Student: The target is a transposase, or possibly one domain of it: MLGDISGLEKIYIVCGYTDMRKSIDGLCAIVEDQLKMDPASSALFLFCGRRRDRIKALFREPDGFVLIYKRLSVRGGYQWPRKQSEVRNLSWREFDWLMSGIDIDQPKAIKAE

The starting design is a 69-residue minibinder: QKKLDDLELYIESDGKSYARAYSIALMFLAKTGSKKQLERFKKQVEEEFGDNPDGKEVIEELERLIKER

Computed backbone of the complex, before any changes:
């Protein structure tokens, strides 16, 4: 299995926009102070910039934090939930939709997936 | 602290353990990554984690994705 990222128990998105100039310490402070959560939990925390063309992902490894930054080179942007100061737990399906530029808040038709 | 600026992707760590970051980064690239971006990412994984079993798994998935492009 591909580096089995299932070892991260939860995927959380930080709704609203985040200053993409923040690094590990700044993002940890958002999780701790704003969201009242533990940035060192077994979770992947996702943040999106105001232009919706870039994200940062924060997670804990045994000896330190890791920050992943991704900028889109294609047209369009992430359809990021806009309610400031809110965090959402995503399923892997919702994560996949979000990374594909899909709005995870869209009402679904009667299709099952 | 590895930088993947050519891929419009960057990994920063304040520790030594970050191999899982490459698996997560692959998830970001799988939907929107060009063949060139995937090949450059594969080169980075080979250089950093080519002998690591987790790195080899990432390389195998990248090879499959590159063929699909």
């Amino acid at each position: 299995m591909l580096g089995d990222i299932s070892g991260l128990e939860k995927i959380y998105i930080v709704c609203g926009y985040t200053d993409m100039r923040k690094s590990i310490d700044g993002l940890c402070a958002i999780v701790e102070d704003q969201l009242k959560m533990d940035p060192a939990s077994s979770a992947l925390f996702l943040f999106c910039g105001r232009r919706r063309d870039r994200i940062k992902a924060l997670f804990r490894e045994p000896d330190g934090f890791v920050l992943i930054y991704k900028r889109l080179s294609v047209r369009g942007g992430y359809q990021w939930p806009r309610k400031q100061s809110e965090v959402r737990n995503l399923s892997w399906r919702e994560f996949d939709w979000l990374m594909s530029g899909i709005d995870i808040d869209q009402p679904k038709a009667i299709k099952a997936e | 602290q590895k930088k993947l600026d050519d891929l419009e992707l960057y990994i920063e760590s304040d520790g030594k353990s970050y191999a899982r970051a490459y698996s997560i980064a692959l998830m970001f690239l799988a939907k929107t990554g060009s063949k060139k971006q995937l090949e450059r990412f594969k080169k980075q994984v080979e250089e950093e984690f080519g002998d690591n079993p987790d790195g080899k798994e990432v390389i195998e998935e990248l090879e499959r994705l590159i063929k699909e492009r």

How does it sit?

Tutor: The binder's first strand pairs with the target strand running from F65 to R71. Its first helix lays I24, M27 and F28 on a hydrophobic target surface that includes F59, I68, F95 and M99. Binder R20 and K31 form salt bridges with target E61 and D96. All structures and outcomes here are computed, with no experimental test. Replacements are always in the binder, and each variant is compared with the reference, the best design so far.

Student: What do S23L, L26Y and K31N do?

Tutor: Predicted stability is about unchanged, so the reference stays. L23 contacts target I5 instead of G3, and Y26 keeps the contact with target L2. N31 gives up the bridge to target D96, which may be dispensable or offset by the other replacements.

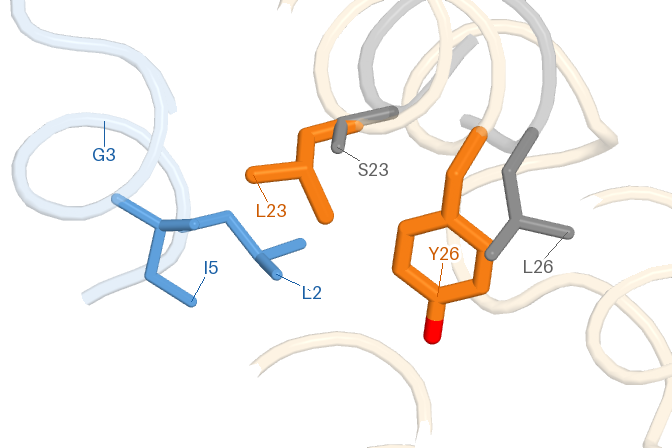
S23L and L26Y near target L2, G3 and I5, with old side chains gray, new ones orange and target residues blue. Only one of the repeated predictions is pictured each time, with dashes for its possible hydrogen bonds; the text goes by what most predictions agree on, which may be fewer bonds.

Student: And D14K, R20H and E57K?

Tutor: By the model, binding is about as likely, and none is kept. K14 loses the hydrogen bonds to target F65, H20 touches target E61 without the salt bridge, and K57 has no lasting contact. The binder shifts and its strand pairs in a new register, perhaps compensating.

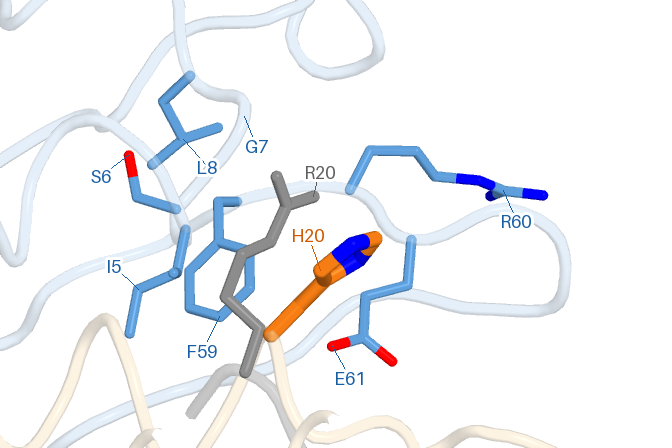
R20H near target L8, F59, R60 and E61.

Student: What about E8N, L9F and F28M?

Tutor: Together they are predicted to stabilize the complex, and become the reference. N8 keeps its backbone bond to target R71 but lets go of S73. F9, like the leucine, rests on target I68 and K70. M28 retains most of the hydrophobic pocket, losing target L46 and adding packing and a backbone hydrogen bond to K70. Flexible methionine may fit better, though its share cannot be separated.

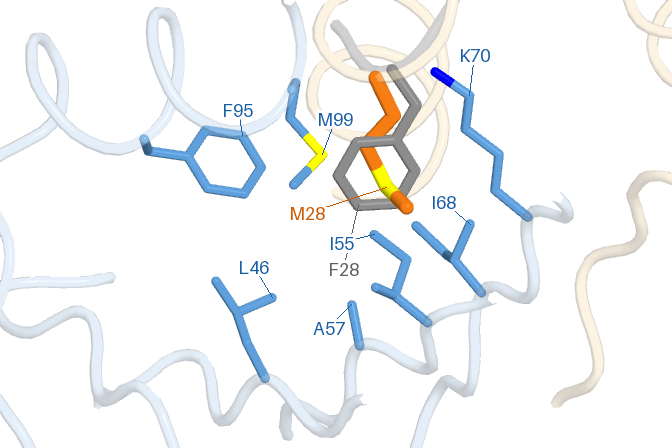
F28M among target L46, I55, A57, I68, K70, F95 and M99.

Student: Next, Y10Q, D14T and S23Y?

Tutor: This variant is less likely to bind, by the model. Q10 still pairs with target Y69, T14 keeps the backbone bond to target F65, and Y23 trades target G3 for I5. Binder S17 loses contacts with target E61 and D63, but no single cause stands out.

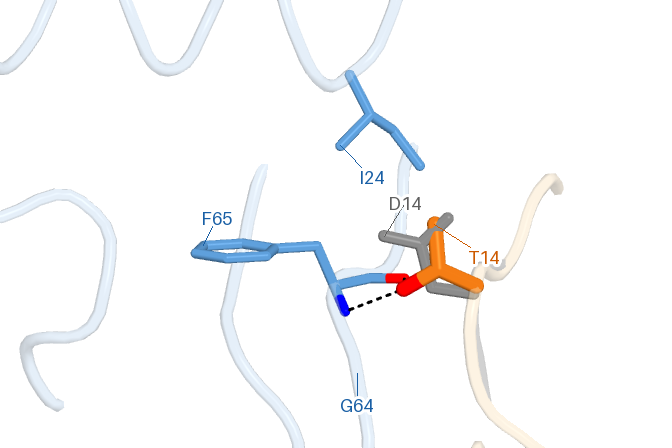
D14T beside target I24, G64 and F65.

Student: And just Y10Q and S23Y?

Tutor: They too are predicted to destabilize the complex, so the decline does not require D14T. Both make the same contacts as in the previous variant. Glutamine may cover the ring of target Y69 less well than tyrosine, though Y23 could also be responsible.

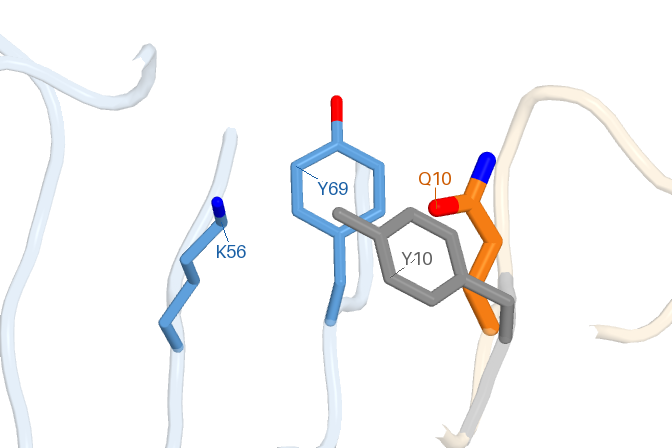
Y10Q near target K56 and Y69.

Student: Suppose E12R joins Y10Q and S23Y?

Tutor: Binding is again less likely in the model. Y23 still meets target I5. Q10 and R12 keep their backbone pairing, but Q10 stops packing against target Y69, and R12 against target I24 and L67. Pairing alone may be insufficient.

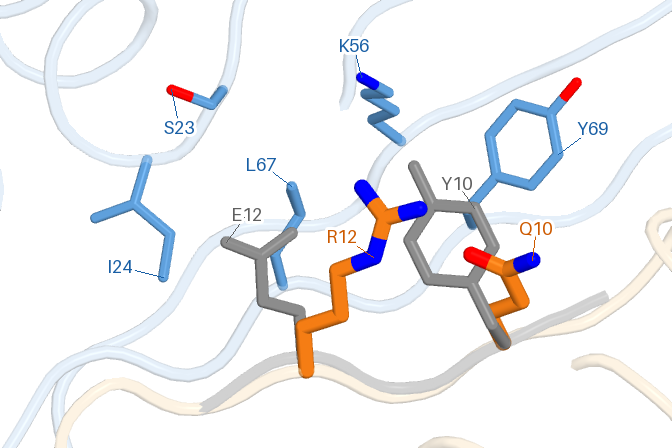
E12R and Y10Q near target I24, K56, L67 and Y69.

Student: What happens with A19L and M27R?

Tutor: The prediction is a more stable complex, and both carry forward. L19 has no lasting target contact. R27 leaves target M1 and I5, stays against W92 and F95, and adds a salt bridge to D96. Arginine plausibly suits this spot, with a hydrocarbon stem for the rings and a charged tip for the acid. Binder Y18 also engages target E61, P62 and D63.

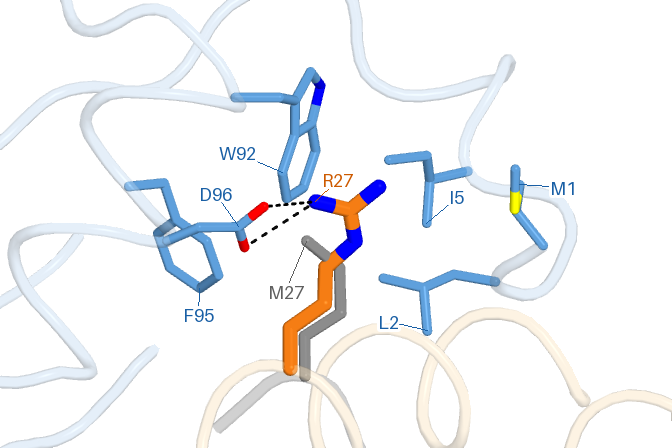
M27R near target M1, I5, W92, F95 and D96.

Student: How about S23Y, T32D and D54N?

Tutor: The model makes binding more likely, so this becomes the reference. Where serine only grazed target I5, Y23 lies against I5, S6 and W92. D32 exchanges contact with target L72 for a salt bridge to K70, and N54 just brushes target I5. Tyrosine 23 is evidently acceptable here, which casts suspicion on Y10Q earlier, although the background differs.

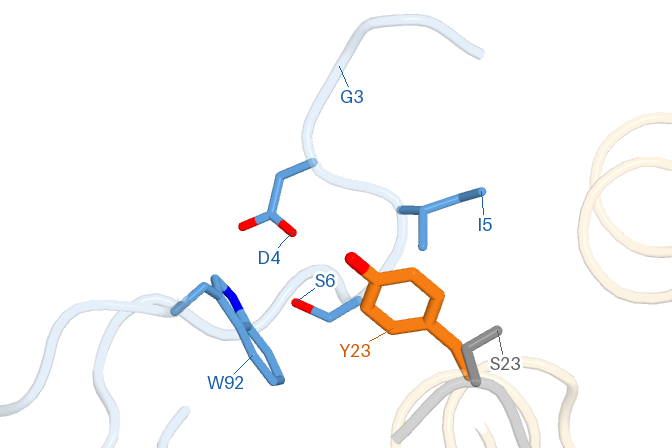
S23Y near target I5, S6 and W92.

Student: Then N8D, A21E and A25K?

Tutor: They are predicted to destabilize the complex severely. No reliable pose emerges, so the new contacts are unknown. In the reference, N8 bonds to target R71, while both alanines sit near hydrophobic target residues such as I68. Larger, charged side chains may not fit there.

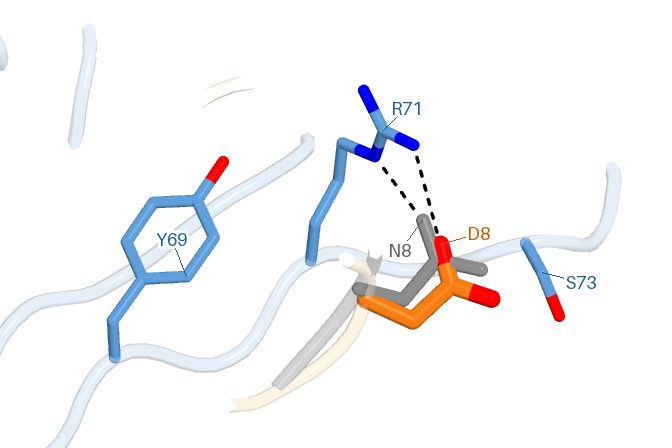
N8D near target Y69, R71 and S73.

Student: What of F9M, R20Q and M28V?

Tutor: Binding becomes far less likely, by the model. M9 only skims target I68 and K70. Q20 loses the bridge to target E61 and the hydrogen bond to R60. V28 keeps only target K70 and M99, probably being too short for the pocket. Any of these losses could contribute.

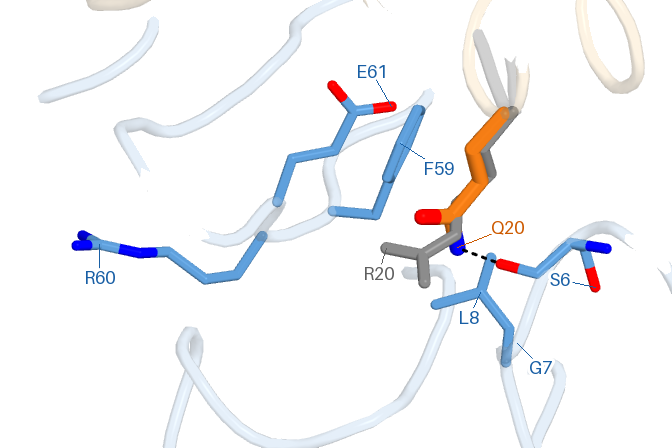
R20Q near target S6, L8, F59, R60 and E61.

Student: And K16F, I24V and R27K?

Tutor: A large destabilization is predicted, which the contacts hardly explain. F16 keeps the backbone bond to target D63 and adds packing, V24 still meets target L44, F59 and I68, and K27 still bridges to target D96. Binder M28 does lose target M99, and smaller side chains may fill the interface less snugly.

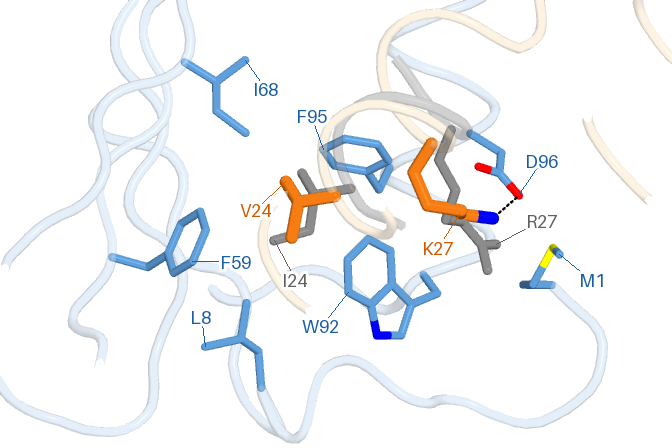
I24V and R27K near target F59, I68, W92, F95 and D96.

Student: What about R27K with L29K?

Tutor: This pair is much less likely to bind in the model. K27 keeps arginine's partners, and K29 touches target K70 as leucine did, but brings like charges together. Binder Y18 loses its hold on the target loop. Both variants with R27K fare badly, hinting that arginine's broad, flat tip matters, though neither isolates it.

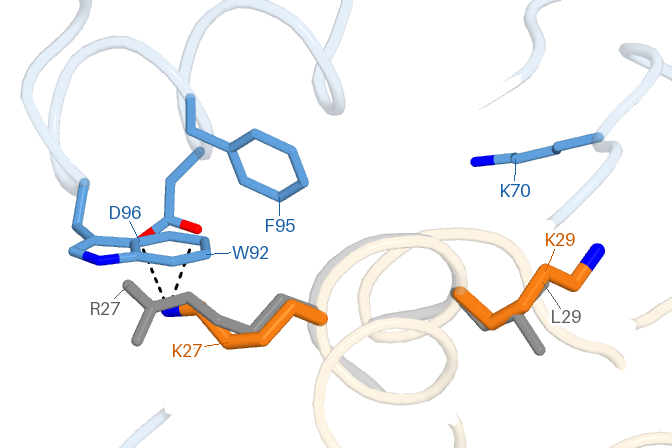
R27K and L29K near target K70, W92, F95 and D96.

Student: How do Y10Q and R20P fare?

Tutor: They are predicted to destabilize the complex. Q10 retains its contacts with target Y69. P20 touches only target S6, giving up arginine's hydrogen bonds, its packing on L8 and F59, and its bridge to E61. Proline can also strain a helix.

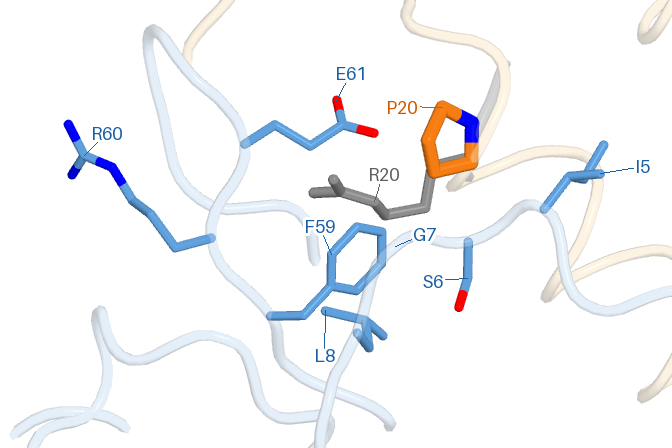
R20P near target S6, L8, F59 and E61.

Student: And Y10Q with V58I?

Tutor: The model rates binding less likely. Position 58 has no lasting target contact before or after, and Q10 still meets target Y69, while binder Y18 loses its loop contacts. Every variant with Y10Q falls behind, suggesting a preference for tyrosine, though an effect of I58 on the fold remains possible.

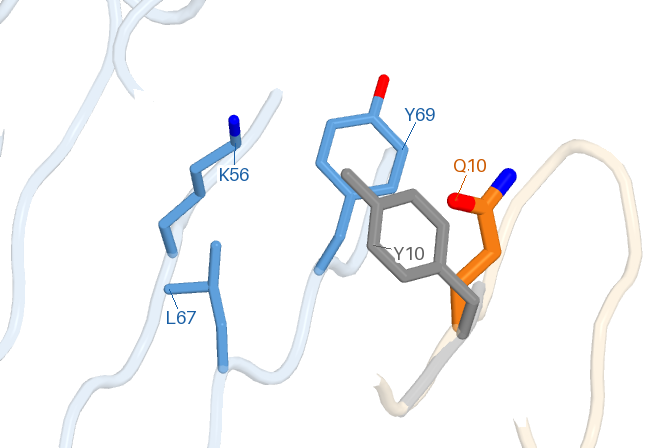
Y10Q near target K56, L67 and Y69.

Student: What follows from E12R and D14T?

Tutor: The complex is predicted to be far less stable, with no trustworthy pose. In the reference, E12 and D14 hydrogen-bond to target L67 and F65. Replacing both acids may unsettle this end of the pairing, but that is a guess.

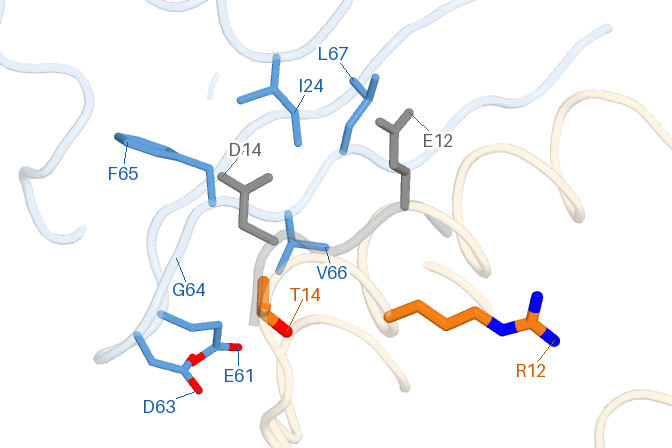
E12R and D14T, laid onto the reference pose, near target I24, G64, F65 and L67.

Student: What about N8R, F9V and N54L?

Tutor: By the model, these make binding much less likely. R8 keeps the backbone bond to target R71 but puts a positive charge beside it. V9 loses target I68, and L54 no longer brushes target I5. Repulsion and thinner packing are plausible causes.

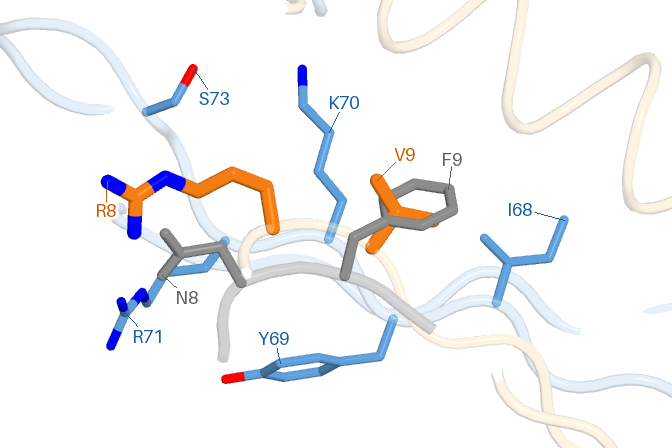
N8R and F9V near target I68, K70, R71 and S73.

Student: And N8W, Y18K and M28Y?

Tutor: They are predicted to destabilize the complex strongly. W8 keeps only the backbone bond to target R71, and K18 loses target E61, P62 and D63. Y28 touches just target F95 and M99, perhaps because its rigid ring and hydroxyl suit the hydrophobic pocket poorly.

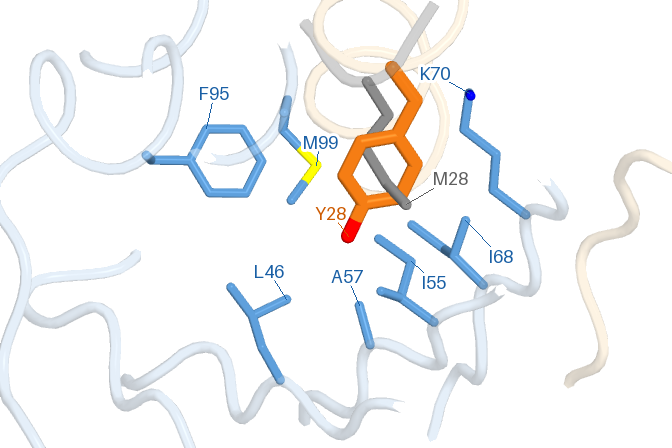
M28Y near target I55, A57, I68, K70, F95 and M99.

Student: Which design is best overall?

Tutor: The one carrying E8N, L9F, A19L, S23Y, M27R, F28M, T32D and D54N. By the model, it is far more likely to bind than the start, with a confidently predicted interface.

Its sequence is: QKKLDDLNFYIESDGKSYLRAYYIALRMLAKDGSKKQLERFKKQVEEEFGDNPNGKEVIEELERLIKER

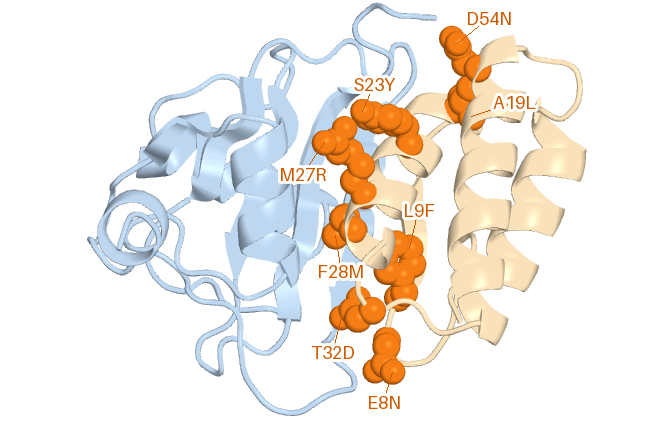
The whole final complex, target pale blue and binder pale orange, with side chains that differ from the start as orange spheres.

Student: So what does this target want?

Tutor: The predictions favor a strand paired along target F65 to R71, with neutral N8, aromatic F9 and Y10, and acidic E12 and D14. In the helix, they favor hydrophobic I24 and flexible M28 over the patch around target I68, with Y23 by W92. Around that core, binder Y18 meets the target's P62 loop, while R20, R27 and D32 complement target E61, D96 and K70.

Since replacements came in groups, the warnings are tentative. The predictions disfavor smaller side chains at binder positions 9, 24 and 28, tyrosine at 28, glutamine at 10, lysine at 27, charges at 21 and 25, and positive charge at 8 or 29, beside target R71 and K70.